User: What chemical problem does this site pose for a nanobody?

Reply: The target, an HTH LysR-type domain-containing protein from Alphaproteobacteria, presents a mostly helical surface where hydrophobic side chains lie among charged and polar ones. A binder has to cover the former without leaving the latter short of water or partners. All structures and binding effects here come from computation, not measurement.

User: The target sequence is: MARENVNDLLAFLAVARERSFTRAAAKVGVSQSALSHTIRQLEAKLGIRLLTRTTRAVSPTEAGQRLLDSIGPHFDEIETLSWPPRAGRRNSVRWL

The starting nanobody is: EVQLVESGGGLVQAGGSLRLSCVASGIGPLTDVAAWYRQPPGNERDWVATIILDLAFYADSVKGRFTVSRDNAKNTLYLQMNSLEPEDTATYYCWDFILDIWGQGTLVTVSS

Computed backbone of the complex, before any changes:
Amino acid sequence: MARENVNDLLAFLAVARERSFTRAAAKVGVSQSALSHTIRQLEAKLGIRLLTRTTRAVSPTEAGQRLLDSIGPHFDEIETLSWPPRAGRRNSVRWL
Amino acid sequence: EVQLVESGGGLVQAGGSLRLSCVASGIGPLTDVAAWYRQPPGNERDWVATIILDLAFYADSVKGRFTVSRDNAKNTLYLQMNSLEPEDTATYYCWDFILDIWGQGTLVTVSS
């Protein structure tokens, strides 16, 4: 479903920007394992690796950086305007 | 609703070339994230290439032989296939990832 794929992209954006699965999971409101699984599914769907993980660091790959640069500004606009307003502030990814 | 229609498939001899097209029709254009997949006869679908806006990534089996491009004015995604080999025989599908829609596929047969 298109909704599911968009949610996968939002999960990726959170991790890519936070450079941390722990911080991104907290921001998104899901467990770290769920977030990691979502990212792996996204990568499998696109046939590419989007994140590089070392023992100390998470960062975008070339493909991940292109995806971040390409869609990030559009989702920033959506995040500030369209995301469900629970407290009048819109900083969370919601799974749909 | 948006539909994707692939075309350009056919029978070609090994070493030959084909260009596949994927045209989005209906209300919306192709989005920034799209891919080509292929399904060889009797096998699972295999990833071929992904394009993110203007940057393409390829499966190892097709690198250097296949090129993906897009023409946003024509709402079309292309797959240029060169140096075709019999193992490239498959039905080729385009996929718009964001819209999560697939075309019906176009058959490519590469004879030895």

How do they meet?

Reply: Numbering runs sequentially along each chain, without an antibody scheme. The binder's CDR1 touches target L46 and S70, CDR2 lies around target R66, and CDR3 reaches the target's N-terminus and K45. Framework Y37 and W47 hydrogen-bond to the target backbone at K45 and L46. Each replacement is made in the nanobody and judged against the parent sequence, the best design so far.

User: What about L53->Y with I98->M?

Reply: L53 in CDR2 rests on target R66, while I98 in CDR3 grazes target A2, V6 and L9. The pair is computed to be unfavorable. Y53 keeps R66 and M98 meets L9, but binder V33 loses target L46 and binder F97 loses target K45, suggesting a disturbed fit.

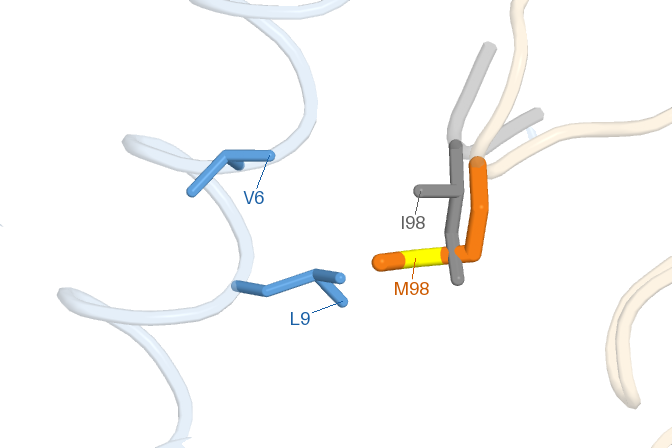
I98->M beside target V6 and L9, with the old side chain gray, the new one orange and target residues blue. In every panel, a dashed line is a polar contact in that particular model; the text goes by what most predictions agree on, which may be fewer bonds.

User: And I52->L with D54->I?

Reply: Within CDR2, I52 packs against target R66 and L67, and D54 forms a salt bridge with R66. This variant is expected to reduce affinity sharply. No reliable pose emerges. Losing the charge partner is a plausible cause, though leucine's different branching may also matter.

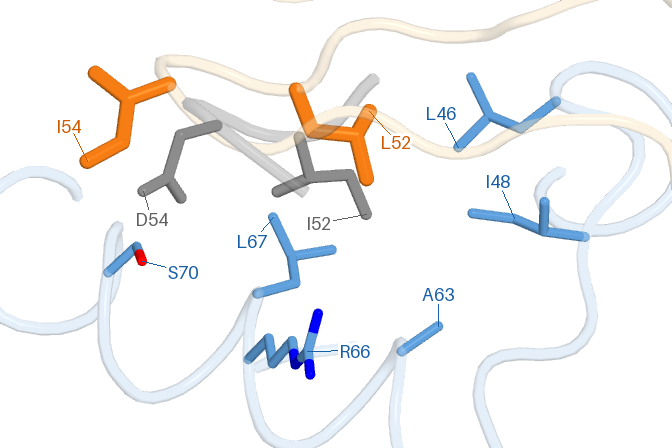
I52->L and D54->I near target I48, R66 and L67.

User: How about I52->E with I98->V?

Reply: Those isoleucines touch target R66 and L67 and, faintly, the N-terminal helix. The combination is computed to be strongly unfavorable. Its placement is uncertain; a carboxylate beside L67 could be costly to bury, but valine's share is unknown.

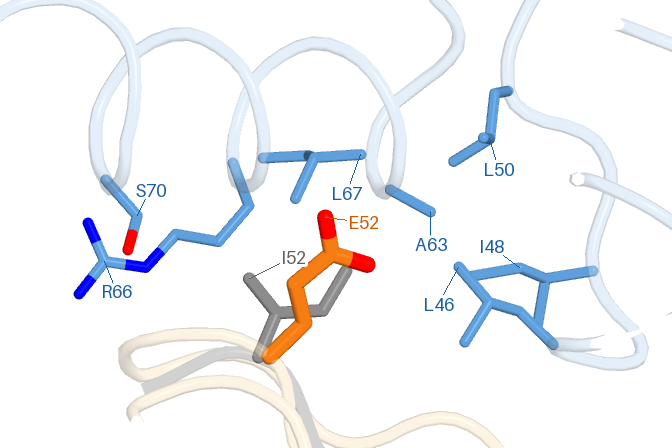
I52->E laid onto the parent's pose, near target L46, R66 and L67.

User: What does F97->D do?

Reply: F97 in CDR3 nestles among target N5, L9, L42, K45 and L46, and its backbone hydrogen-bonds to N5. A large reduction in affinity is expected. The complex has no dependable pose, probably because a small, charged side chain cannot fill this leucine-lined pocket.

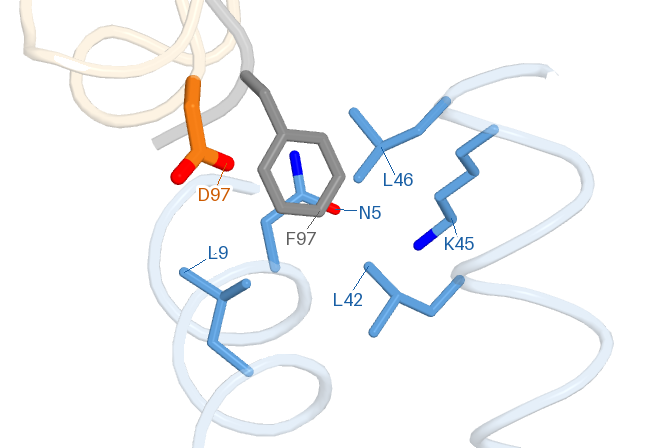
F97->D laid onto the parent's pose, among target L9, L42 and L46.

User: And I98->P?

Reply: I98 only skims target A2, V6 and L9. Proline is computed to be favorable and enters the parent sequence. It packs on L9, and binder D100 gains a hydrogen bond to target N5. Its ring may hold CDR3 in a suitable shape.

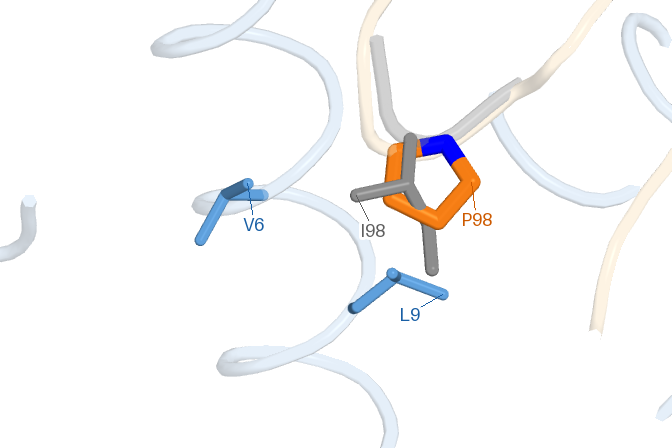
I98->P beside target V6 and L9.

User: What about F57->V with F97->L?

Reply: F57 in CDR2 covers target I48 and A63, while F97 occupies the leucine pocket. Together the replacements are expected to reduce affinity greatly. V57 loses A63, and L97 keeps its backbone bond but no longer packs on N5 or K45. Binder L55 picks up A63, while binder V33 loses L46. The smaller side chains seem to cover too little.

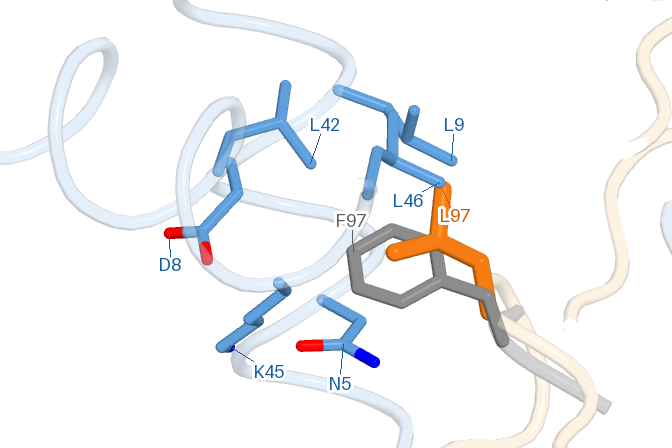
F97->L among target N5, L9, L42, K45 and L46.

User: And the binder's W95->F?

Reply: This CDR3 tryptophan lies against target K45. Phenylalanine is computed to be highly unfavorable. No convincing pose remains, perhaps because the broader indole is needed to cover the lysine or support the loop.

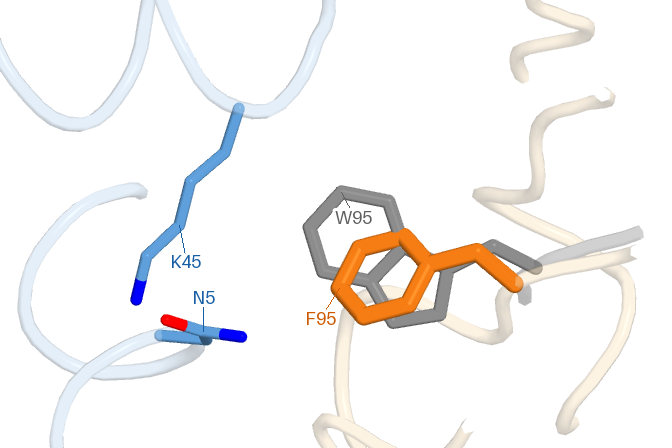
Binder W95->F near target N5 and K45.

User: How does L53->F with L99->K fare?

Reply: L53 now touches target R66 and S70, and L99 in CDR3 brushes target A2. Affinity is expected to fall steeply. With no trustworthy pose, the contacts cannot say which replacement is responsible.

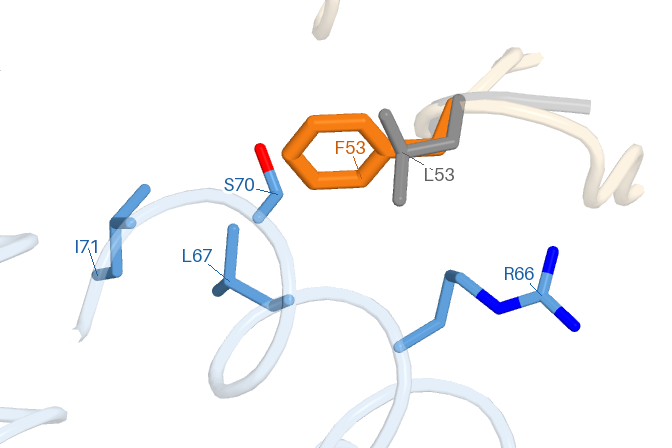
L53->F laid onto the parent's pose, near target R66 and S70.

User: What about L55->F with D100->E?

Reply: L55 in CDR2 packs on target E62 and R66. D100 in CDR3 touches target M1, A2 and N5, hydrogen-bonding to N5 and the M1 backbone. This pairing is computed to be very unfavorable. The pose is unresolved; glutamate might overreach those partners, or the ring might crowd CDR2.

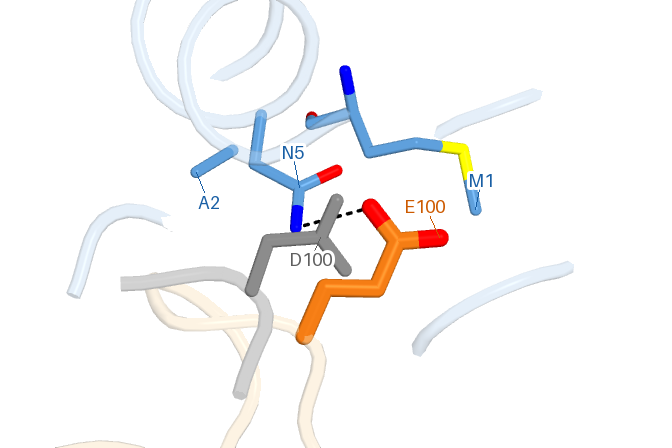
D100->E near target M1, A2 and N5.

User: And L53->I with F97->Y?

Reply: L53 sits on target R66 and S70, and F97 among the target's leucines. The variant is expected to reduce affinity substantially. It settles into no clear pose. Burying a hydroxyl in that pocket could be costly, although the replacement is not tested alone.

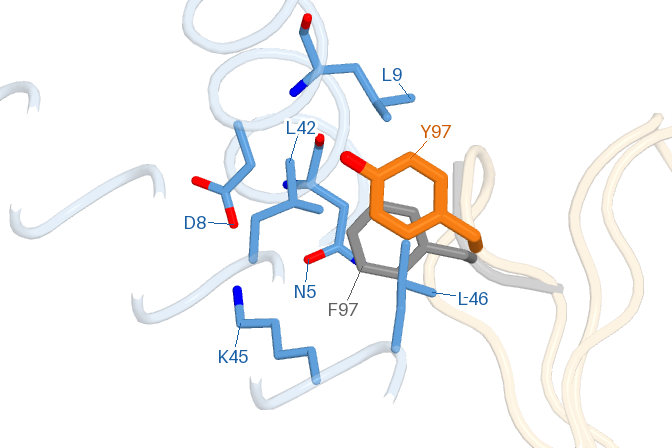
F97->Y laid onto the parent's pose, among target L9, L42 and L46.

User: How about L55->Q with F57->Y?

Reply: L55 contacts target E62 and R66, and F57 target I48 and A63. These replacements are expected to enhance affinity, and both join the parent sequence. Y57 retains the ring's packing and hydrogen-bonds to E62, while Q55 keeps R66. Binder D100 loses its hydrogen bond to N5. Polar groups probably suit this charged edge, though the credit is shared.

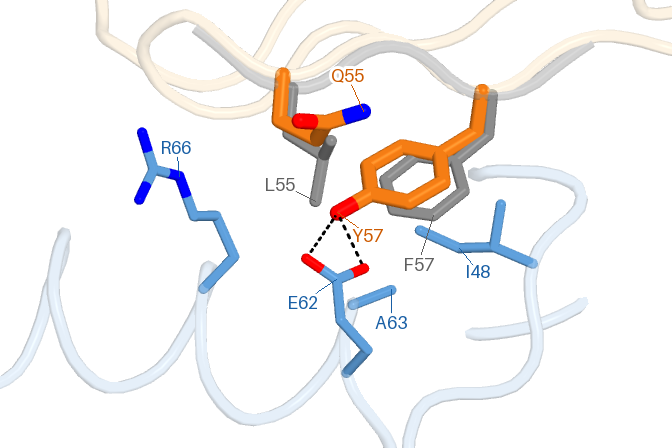
F57->Y and L55->Q beside target I48, E62, A63 and R66.

User: What about D32->E with L53->I?

Reply: D32 in CDR1 hydrogen-bonds to target S70, and L53 touches R66 and S70. The pair is computed to be roughly neutral, so the parent sequence stands. E32 preserves the bond, and I53 adds target D69. Isoleucine's tolerance here points toward F97->Y as the earlier problem.

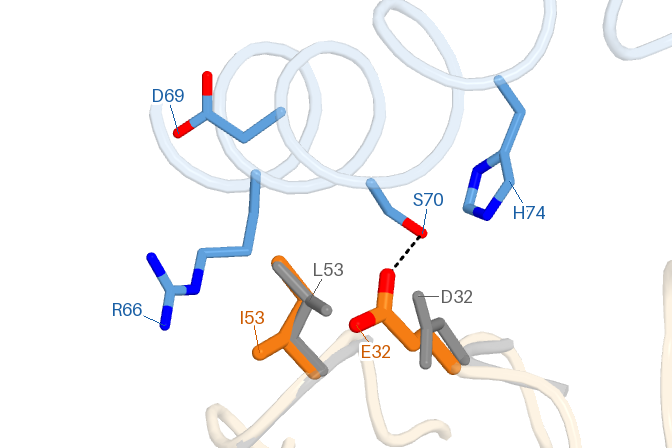
L53->I and D32->E near target R66, D69 and S70.

User: And L53->F with Y57->F?

Reply: L53 meets target R66 and S70; Y57 packs on target I48, E62 and A63 and hydrogen-bonds to E62. A marked reduction in affinity is expected. F53 loses S70, F57 loses E62, and binder D100 loses target A2. Binder Q55 now bonds to E62, apparently without making up the difference. Either replacement could contribute.

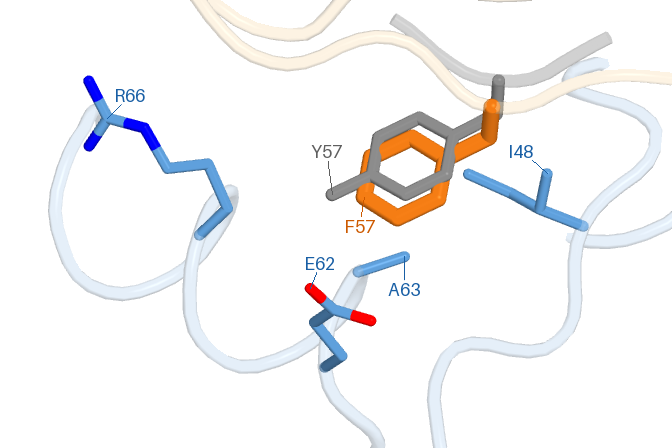
Y57->F beside target I48, E62 and A63.

User: What does L99->R do?

Reply: L99 has only a glancing contact with target A2. Arginine is expected to leave affinity about unchanged and is not kept. It reaches the target's C-terminal L96, suggesting a peripheral position with room for a charge.

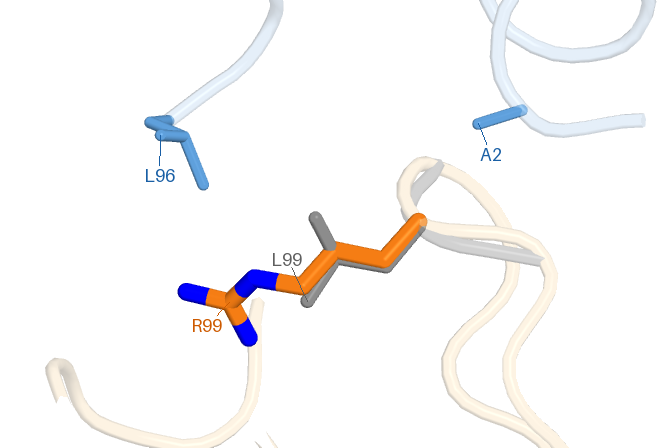
L99->R near target A2 and L96.

User: How about V33->I with A34->L?

Reply: In CDR1, V33 touches target L46, while A34 has no steady target contact. The variant is computed to be favorable and becomes the parent sequence. I33 spans target L9, L46 and L67, plausibly filling hydrophobic space with its extra carbon. L34 also lacks a steady contact, so any contribution from it is probably indirect.

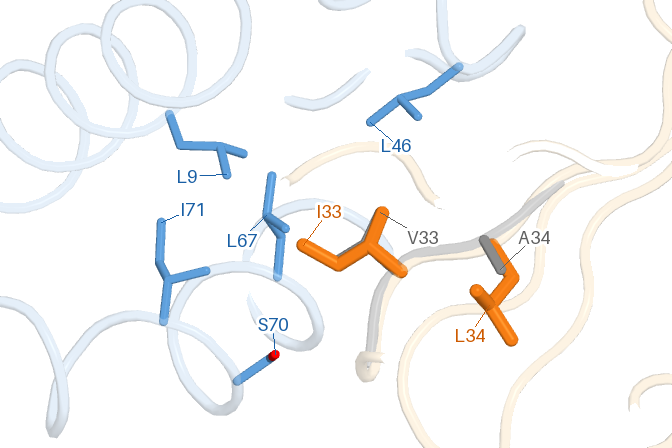
V33->I and A34->L with target L9, L46 and L67.

User: And L53->Y with F97->N?

Reply: L53 currently packs on target R66, D69 and S70, and F97 still fills its pocket. This combination is computed to be severely unfavorable. No pose is credible. A small amide probably suits the leucines poorly, as aspartate does, and tyrosine may add to the cost.

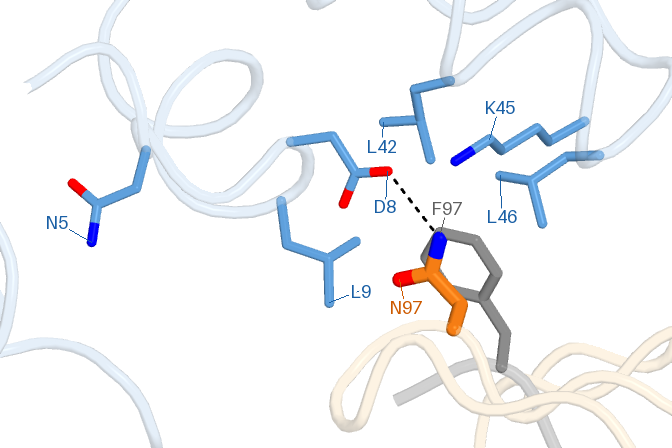
F97->N among target L9, L42 and L46.

User: What about I52->S?

Reply: I52 packs against target R66 and L67. Serine is expected to reduce affinity. It barely reaches I48 and L67, binder W47 loses I48, and the hydrogen bonds from binder D32 to S70 and binder Y57 to E62 disappear. Isoleucine's bulk and shape seem to brace its neighbors.

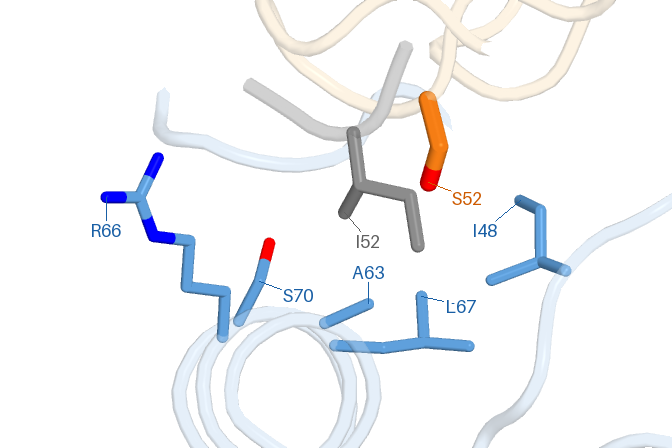
I52->S near target I48, R66 and L67.

User: And Y57->M with P98->V?

Reply: Y57 covers target I48 and A63 and bonds to E62, while P98 touches L9 and the target's own W95. The change is computed to be strongly unfavorable. There is no well-defined pose. Losing tyrosine's ring and hydroxyl, proline's rigidity, or both could explain it.

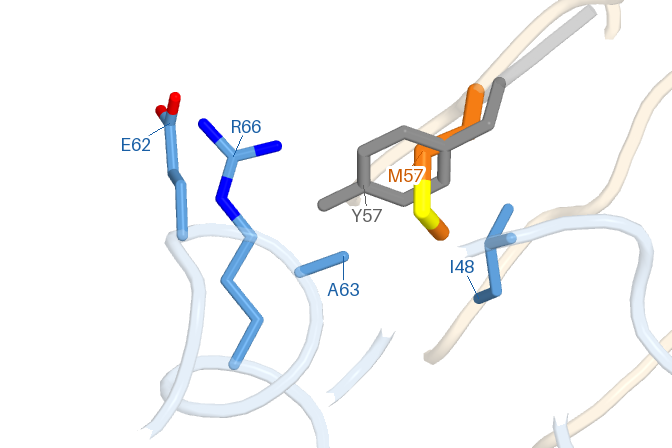
Y57->M near target I48, E62 and A63.

User: Which design comes out best overall?

Reply: It carries V33->I, A34->L, L55->Q, F57->Y and I98->P: EVQLVESGGGLVQAGGSLRLSCVASGIGPLTDILAWYRQPPGNERDWVATIILDQAYYADSVKGRFTVSRDNAKNTLYLQMNSLEPEDTATYYCWDFPLDIWGQGTLVTVSS

Its predicted interface is confident, and it is expected to enhance affinity greatly over the start.

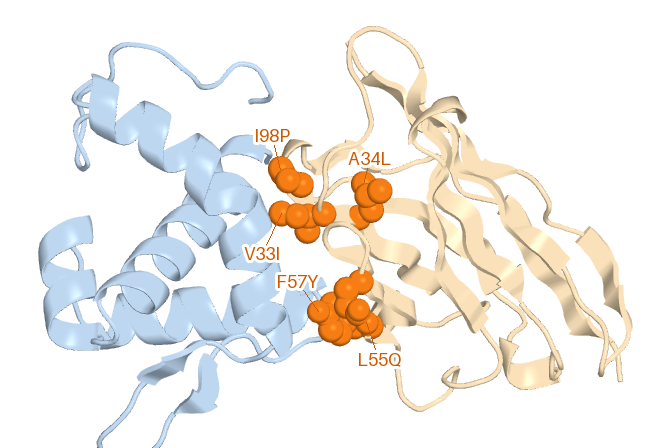
The final complex, with the target pale blue, the binder pale orange and side chains that differ from the start as orange spheres.

User: What does this target want from a binder?

Reply: The predictions favor a hydrophobic center: binder F97 among target L9, L42 and L46, I33 across target L9, L46 and L67, and I52 against target R66 and L67. Binder W95 covers target K45, and P98 rests on target L9.

Around that center they favor polar partners: binder Y57 for target E62, accompanied by Q55, D54 for target R66, an acidic residue at 32 for target S70, and D100 for the target's M1 backbone. Binder Y37, W47 and T50 hydrogen-bond to the target backbone at K45 and L46.

They argue against smaller or polar side chains at binder positions 52 and 97, and against shrinking binder W95. Leucine or isoleucine at 53 looks safer than an aromatic ring, though every such ring comes with a second replacement.